# Substitutions in a minibinder against the archaeal UPF0251 protein KGY68_00680

The starting design was a helical, 80-residue minibinder modelled against the archaeal UPF0251 protein KGY68_00680.

Target sequence: MPRRRRGKRRGRRRGKRRVAKVPDKRVFSPESDEETPTISLKVEEVEALRLVDRENLTQEEAAGEMGVCRKTLWNDLKSARKKVAEALTEGKTIRIEGGSYSLK

Starting binder: SSYEELVERAAAKIWAVFLDEGELSPEQQKAIYQNPYKVLKKVLKETDDEETKKTAKNLIKVAKKFAKKNGIDIEDAESS

In silico complex, binder last:
Amino acid sequence: MPRRRRGKRRGRRRGKRRVAKVPDKRVFSPESDEETPTISLKVEEVEALRLVDRENLTQEEAAGEMGVCRKTLWNDLKSARKKVAEALTEGKTIRIEGGSYSLK
Amino acid sequence: SSYEELVERAAAKIWAVFLDEGELSPEQQKAIYQNPYKVLKKVLKETDDEETKKTAKNLIKVAKKFAKKNGIDIEDAESS
Repeated sequence: MPRRRRGKRRGRRRGKRRVAKVPDKRVFSPESDEETPTISLKVEEVEALRLVDRENLTQEEAAGEMGVCRKTLWNDLKSARKKVAEALTEGKTIRIEGGSYSLK
Repeated sequence: SSYEELVERAAAKIWAVFLDEGELSPEQQKAIYQNPYKVLKKVLKETDDEETKKTAKNLIKVAKKFAKKNGIDIEDAESS
């Protein structure tokens, strides 16, 4: 798509999501004497989860905060929830890393 | 599938407590754990799907363990 879409839609493409803050703690390990497998949560996945599941915003409100459409927020949120459930139930380490975002 | 979604939301809420590590009082943490704990107990009673039951059981154990480390008994919160 030409550059007109950029000015028409969002104005920015470098960071797809606006994120208020990257968490200070980026590794969440189970209590174990053994090395555990790692699941990576993208920074925007954590932000979606924080806004909706921690802060109790509606999906529409959270999408607005992140500067994305509701469907994009929902995809990030659904991915985050699945990964967290897997990590907690299977005793895996959660590592917050990567993603496509800009800081507010 | 509805129960799977409830379980995933409960897991996220439990884990979300750790995003603010040390910033919540025991009373605030108790309030945050109470709802997902109730949801998981309901899922255990109602679903026929064994994988969903297993996940819910594991998450209840995780929630109790985390609450206990912070001096919180979420079973008391449920009963009150």

Binder helix 1 made most of the contacts. Its W15 sat among target F28, L41, L49, V84, L88 and I94, while A11 faced target A85 and A12 faced target L49 and D53. In the following loop, binder D20 formed a salt bridge with target R54. Helix 3 rested against target L88 and T89, and its K65 paired with target E31.

All structures and binding effects described here came from computation, and none was measured. Each round was compared with the baseline, the best design up to that point.

## Round 1: K13L + E21A + P26K

With K13L + E21A + P26K, computed binding went down. Binder K13 had hydrogen-bonded to target N56 and the backbone of D53; leucine, lacking a polar tip, only leaned against D53. Binder E21 had just grazed target K25, and neither A21 nor K26 held a contact. The cost could not be assigned to one substitution, and none was kept.

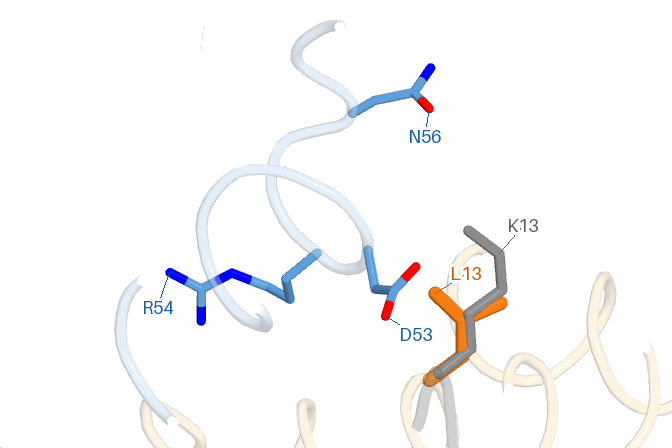
K13L near target D53, R54 and N56, with the old side chain gray, the new one orange and target residues blue. Here and below, any dashes link polar atoms that lie close in one sampled model; the discussion ignores those that don't recur across predictions.

## Round 2: A12H + T55Q

A12H + T55Q was strongly disfavored by the calculation and was dropped. The variant had no reliable placement on the target. Binder A12 had fitted against target L49 and D53, where an imidazole ring probably lacked room, although lengthening T55 beside target T89 may also have mattered.

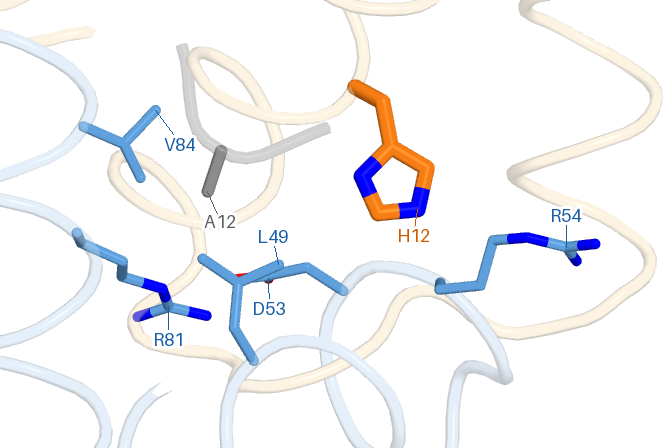
A12H laid onto the earlier pose, with target L49, D53, R54, R81 and V84.

## Round 3: P36A + K65R

The modelled interface improved with P36A + K65R, and both entered the baseline. The contacts did not explain why. Binder position 36 had no lasting contact before or after, and R65 only brushed target E31, where K65 had made a salt bridge. Alanine may simply have suited helix 2 better than proline.

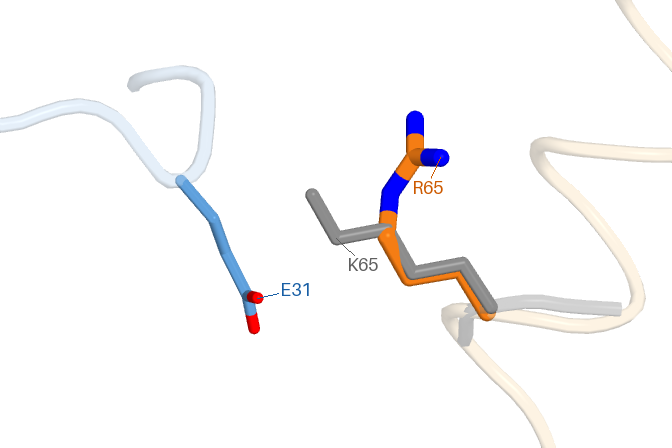
K65R beside target E31.

## Round 4: E8M + F18M + L59Y

E8M + F18M + L59Y made the binder much less likely to bind, by the model, and was discarded. No dependable pose emerged. In the baseline, binder E8 lay along target R81, K82 and A85, F18 met target F28, and L59 covered target L88 and T89. Losing an acid beside basic residues, losing an aromatic pairing or crowding helix 3 could each have contributed.

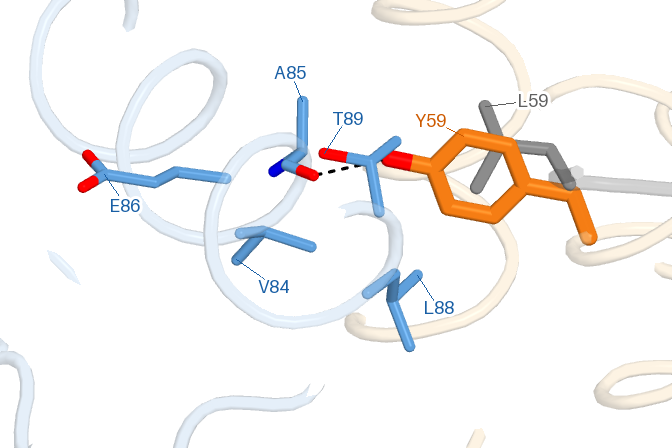
L59Y with target V84, A85, E86, L88 and T89.

## Round 5: A12F + W15N

Computed binding fell sharply with A12F + W15N, so the baseline stood. The model could not place this variant with confidence. A small, polar asparagine was unlikely to fill the hydrophobic pocket that had held binder W15, while phenylalanine added bulk where A12 had nestled against target L49, D53 and R81.

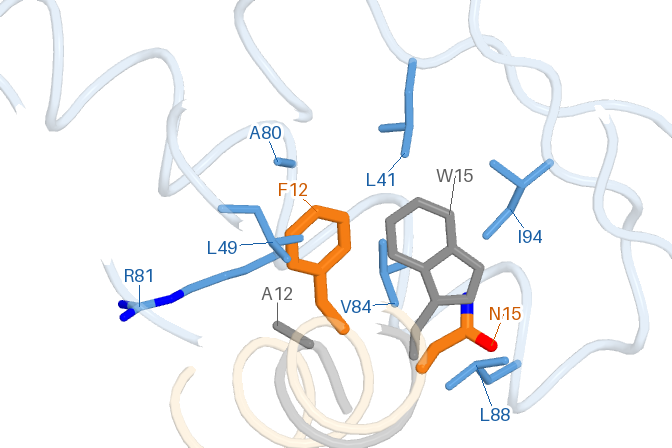
W15N and A12F laid onto the earlier pose, with target L41, L49, R81, V84, L88 and I94.

## Round 6: E8M + L59Y + K69R

For E8M + L59Y + K69R, the modelled interface deteriorated badly, and the set was rejected. Again the pose was uncertain. Binder K69 had formed a salt bridge with target E31, and arginine preserved that charge. With F18 intact this time, suspicion fell on the two substitutions shared with round 4.

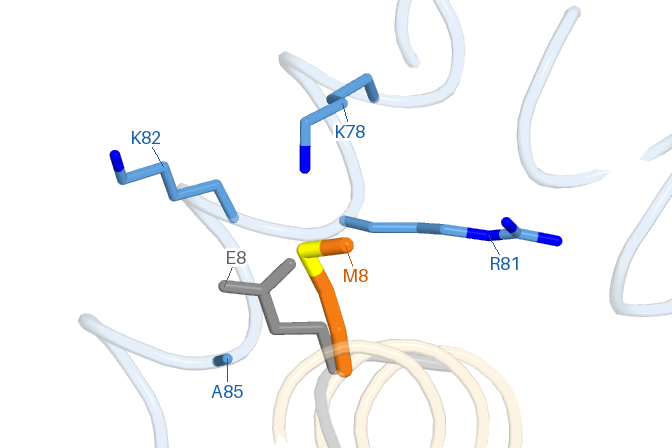
E8M laid onto the earlier pose, with target K78, R81, K82 and A85.

## Round 7: K13R + A16E + L19V

K13R + A16E + L19V left computed binding about level and was not adopted. Binder R13 retained the hydrogen bond to the target D53 backbone. E16 touched target R54 as alanine had, without gaining a salt bridge. The shorter V19 met target F28 in place of V46 and R50.

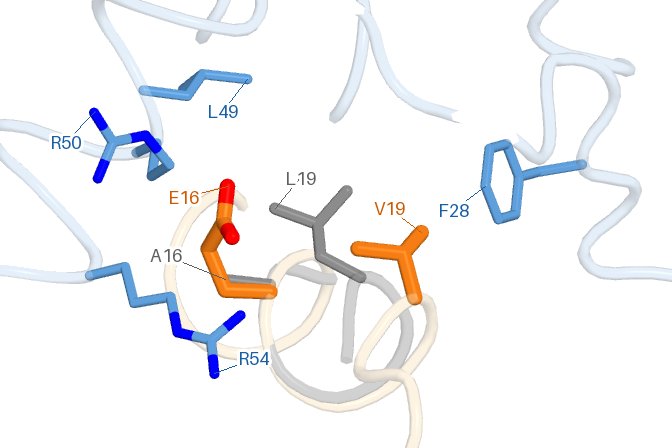
L19V and A16E, with the old binder laid onto the new pose, near target F28, L49, R50 and R54.

## Round 8: E8M + A11S + L19H

The calculation disfavored E8M + A11S + L19H, and the baseline was retained. Binder M8 stayed against target R81 and A85 but lost K82. S11 brought a hydroxyl to the nonpolar target A85, and H19 traded target V46 and R50 for F28. Because a pose survived with E8M, L59Y became the likelier cause of the trouble in rounds 4 and 6.

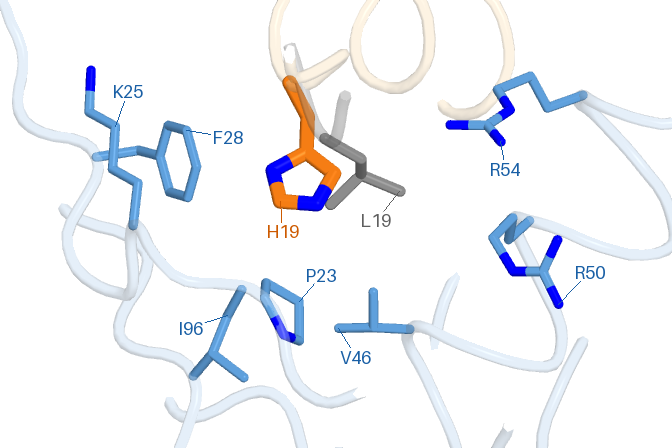
L19H among target P23, F28, V46, R50 and R54.

## Round 9: E8D + K13L + A16D

By the model, E8D + K13L + A16D was far less likely to bind, and it went no further. No trustworthy complex was produced. Binder E8 had reached target R81 and K82, K13 had bonded to D53, and A16 had touched R54. Aspartate is short and forms helices poorly, so two of them may have unsettled helix 1.

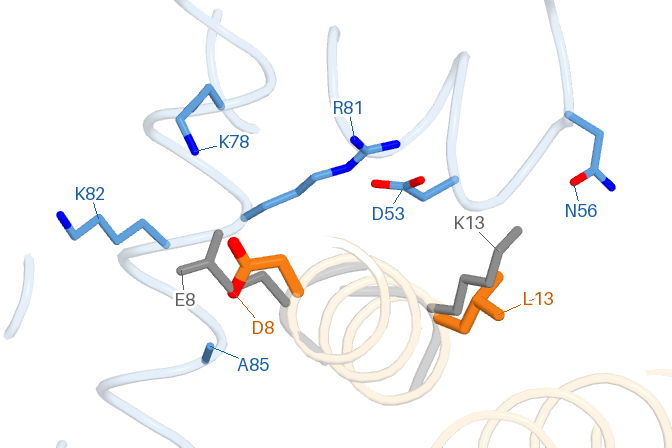
E8D and K13L laid onto the earlier pose, with target D53, N56, K78, R81 and K82.

## Round 10: L19Q + L24I + K69F

L19Q + L24I + K69F lowered computed binding and was set aside. Binder Q19 moved from target V46 and R50 to F28, and I24 kept leucine's contact with target R54. F69 lost the salt bridge to target E31 and found no replacement, a plausible part of the cost.

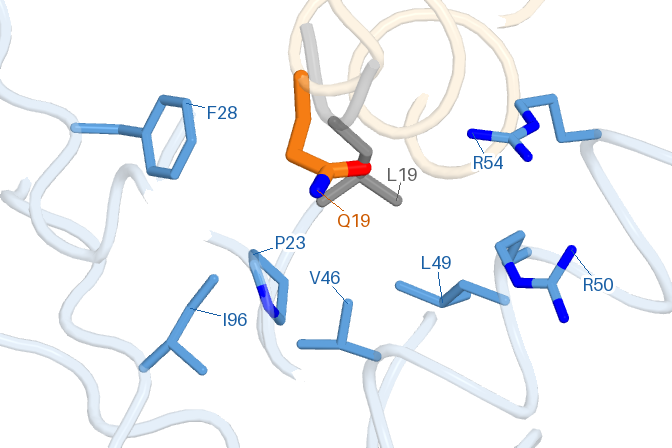
L19Q among target F28, V46, L49, R50 and R54.

## Round 11: A11S + D20N

A11S + D20N caused a large drop in computed binding and was not kept. The variant lacked a credible pose. Binder A11 had faced target A85, while D20 only skimmed target R54 in this baseline. Added polarity at 11 or lost charge at 20 may have mattered, but such modest contacts hardly explained the size of the effect.

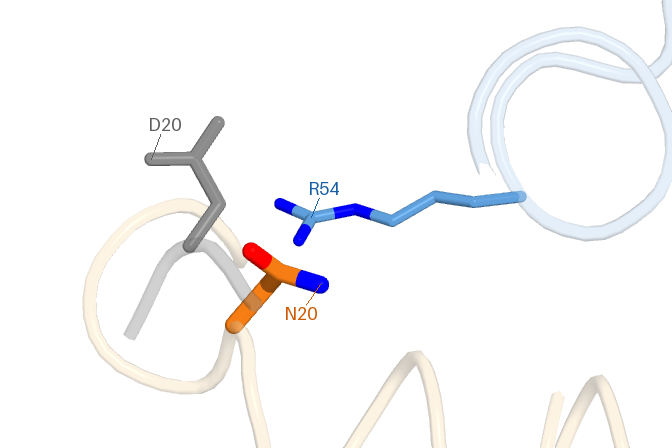
D20N laid onto the earlier pose, beside target R54.

## Round 12: A12G + A16I + L19A

The calculation favored A12G + A16I + L19A, which became the baseline. Binder I16 spread across target L49, R50, D53 and R54, where alanine had reached only R54. G12 touched the target lightly, and A19 met target F28. Trimming positions 12 and 19 may have let the larger isoleucine settle in. Binder E21 also gained contacts with target P23 and D24, while K13 lost its backbone hydrogen bond.

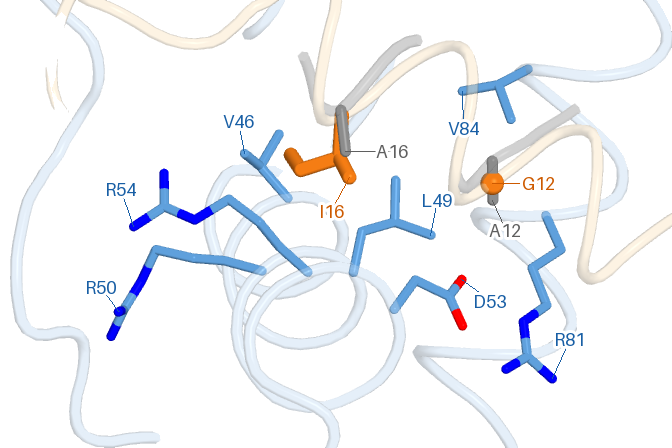
A16I and A12G with target L49, R50, D53, R54, R81 and V84.

## Round 13: F18P + E21M + K69E

The modelled interface deteriorated greatly with F18P + E21M + K69E, leaving the baseline unchanged. Binder E21 had formed a salt bridge with target K21 and hydrogen bonds to the D24 and K25 backbone; methionine made none of these. E69 turned the attraction to target E31 into a likely repulsion. P18 still touched target F28 but may have strained helix 1.

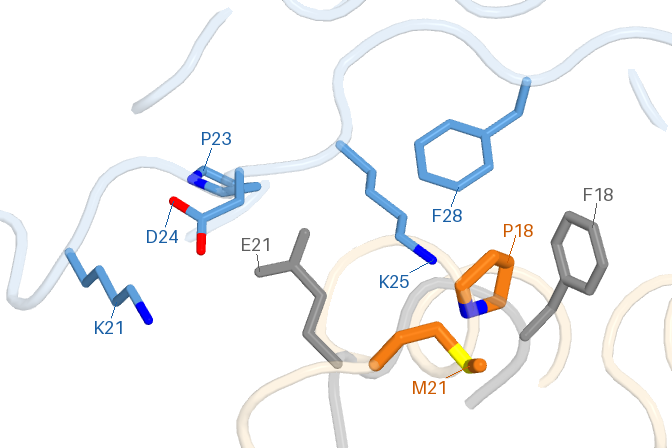
E21M and F18P with target K21, P23, D24, K25 and F28.

## Round 14: E8H + G12P + E21L

E8H + G12P + E21L sent computed binding steeply down and was discarded. Binder H8 touched target A85 but lost the salt bridge E8 now made with target K78. L21, like methionine before it, let go of the target loop. P12 met target R81, though a mid-helix proline probably disturbed the binder's backbone.

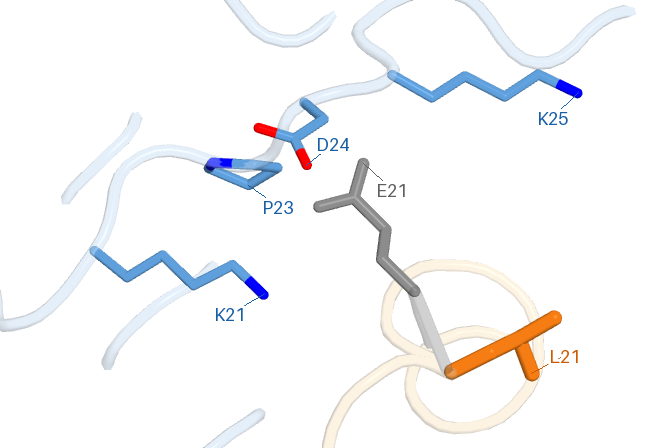
E21L beside target K21, P23, D24 and K25.

## Round 15: E8D + A11M + I32E

The model rated E8D + A11M + I32E much less likely to bind, so it was dropped. Binder D8 lost target K78 and K82, suggesting that charge without reach was insufficient. M11 added bulk against target A85. E32 gave up isoleucine's contact with target R54 and formed no salt bridge despite its opposite charge.

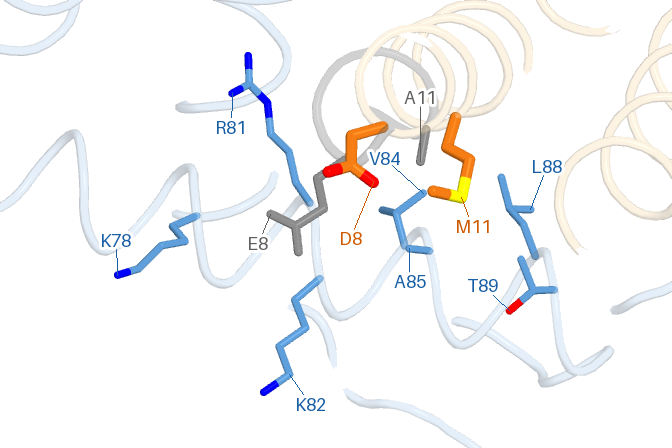
A11M and E8D with target K78, R81, K82, V84 and A85.

## Round 16: A19V + N58H

Computed binding was essentially unchanged by A19V + N58H, and neither was carried forward. Binder V19 touched target F28 as alanine had. H58 stayed against target T89 and added a hydrogen bond to its backbone, while binder I14 and F18 lost contact with target L88 and F28, respectively. These shifts may have offset one another.

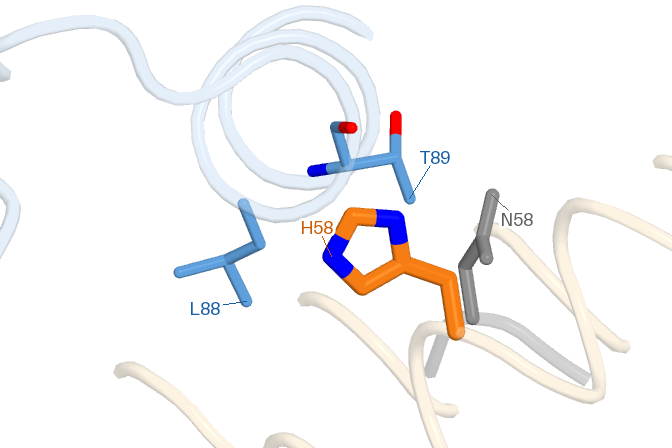
N58H beside target L88 and T89.

## Round 17: R9K + W15V

R9K + W15V was heavily disfavored by the calculation and was rejected. Its position on the target could not be settled. Lysine preserved the positive charge of binder R9 near target R81, making W15V the likelier cause. Valine is hydrophobic, but was probably too small to span the pocket from target F28 to V84.

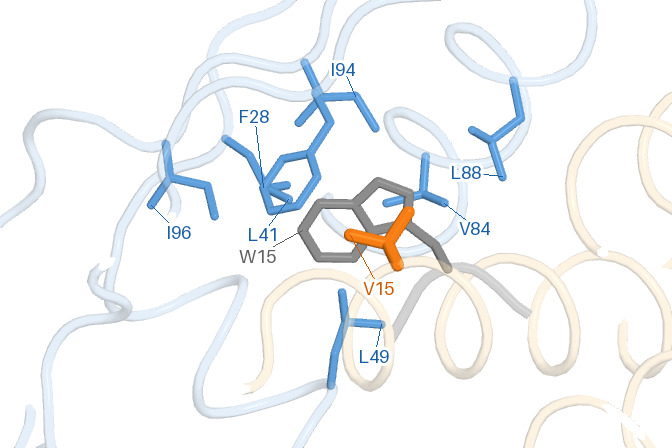
W15V among target F28, L41, L49, V84, L88, I94 and I96.

## Round 18: A11R + N58R

With A11R + N58R, computed binding plunged, and the baseline held. There was no reliable pose to inspect. Binder A11 and N58 had sat against target A85 and T89. Long, positive side chains may have crowded this helix, which already carried the basic R81 and K82.

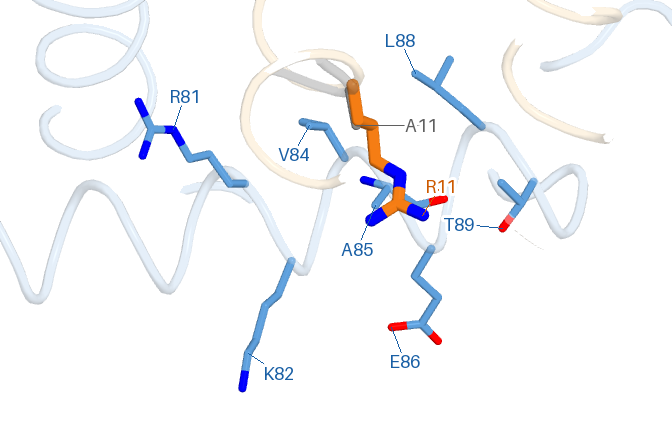
A11R laid onto the earlier pose, with target R81, K82, V84, A85 and E86.

## Round 19: K13L + I14T + V17A

K13L + I14T + V17A made the binder more likely to bind, by the model, and all three were kept. Binder L13 and T14 maintained their predecessors' contacts with target D53 and L88, and position 17 stayed clear of the target. Nearby, binder A11 gained target V84 and W15 gained V46, suggesting a subtle reseating of helix 1. Unlike in rounds 1 and 9, K13 had no hydrogen bond left to lose, which may explain why leucine was tolerated here.

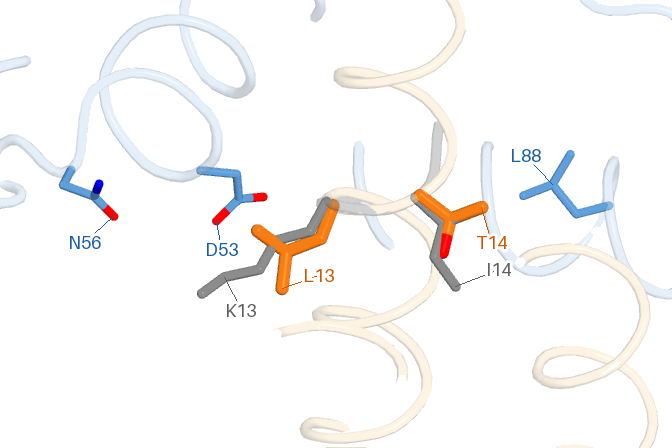
K13L and I14T with target D53, N56 and L88.

## The resulting design

The best design combined P36A + K65R, A12G + A16I + L19A and K13L + I14T + V17A. The calculation favored it over the start by a wide margin, and its predicted interface was confident.

Final binder: SSYEELVERAAGLTWIAFADEGELSPEQQKAIYQNAYKVLKKVLKETDDEETKKTAKNLIKVAKRFAKKNGIDIEDAESS

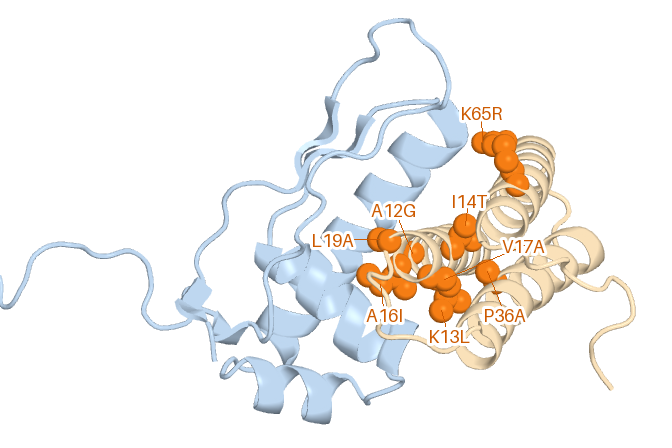
The final complex, with the target pale blue, the binder pale orange and side chains that differ from the start as orange spheres.

## What this target wants from a binder

Substitutions always came in groups, so these preferences are inferences. The predictions favor a large aromatic anchor, binder W15, in the pocket formed by target F28, L41, V46, L49, V84, L88, I94 and I96. Around it they favor small residues at binder 11 and 12, a branched hydrophobe at 16 against target L49, R50 and R54, and alanine or valine at 19. Binder F18 against target F28 and L59 against target L88 and T89 extend the nonpolar surface.

At the rim, the predictions favor complementary charges: glutamate at binder 8 near target K78, R81 and K82, an acid at 20 for target R54, glutamate at 21 for target K21 and the neighboring backbone, and lysine at 69 for target E31. They argue against shrinking W15, adding bulk at 11, 12 or 59, removing those rim charges, and putting proline or extra aspartates into helix 1.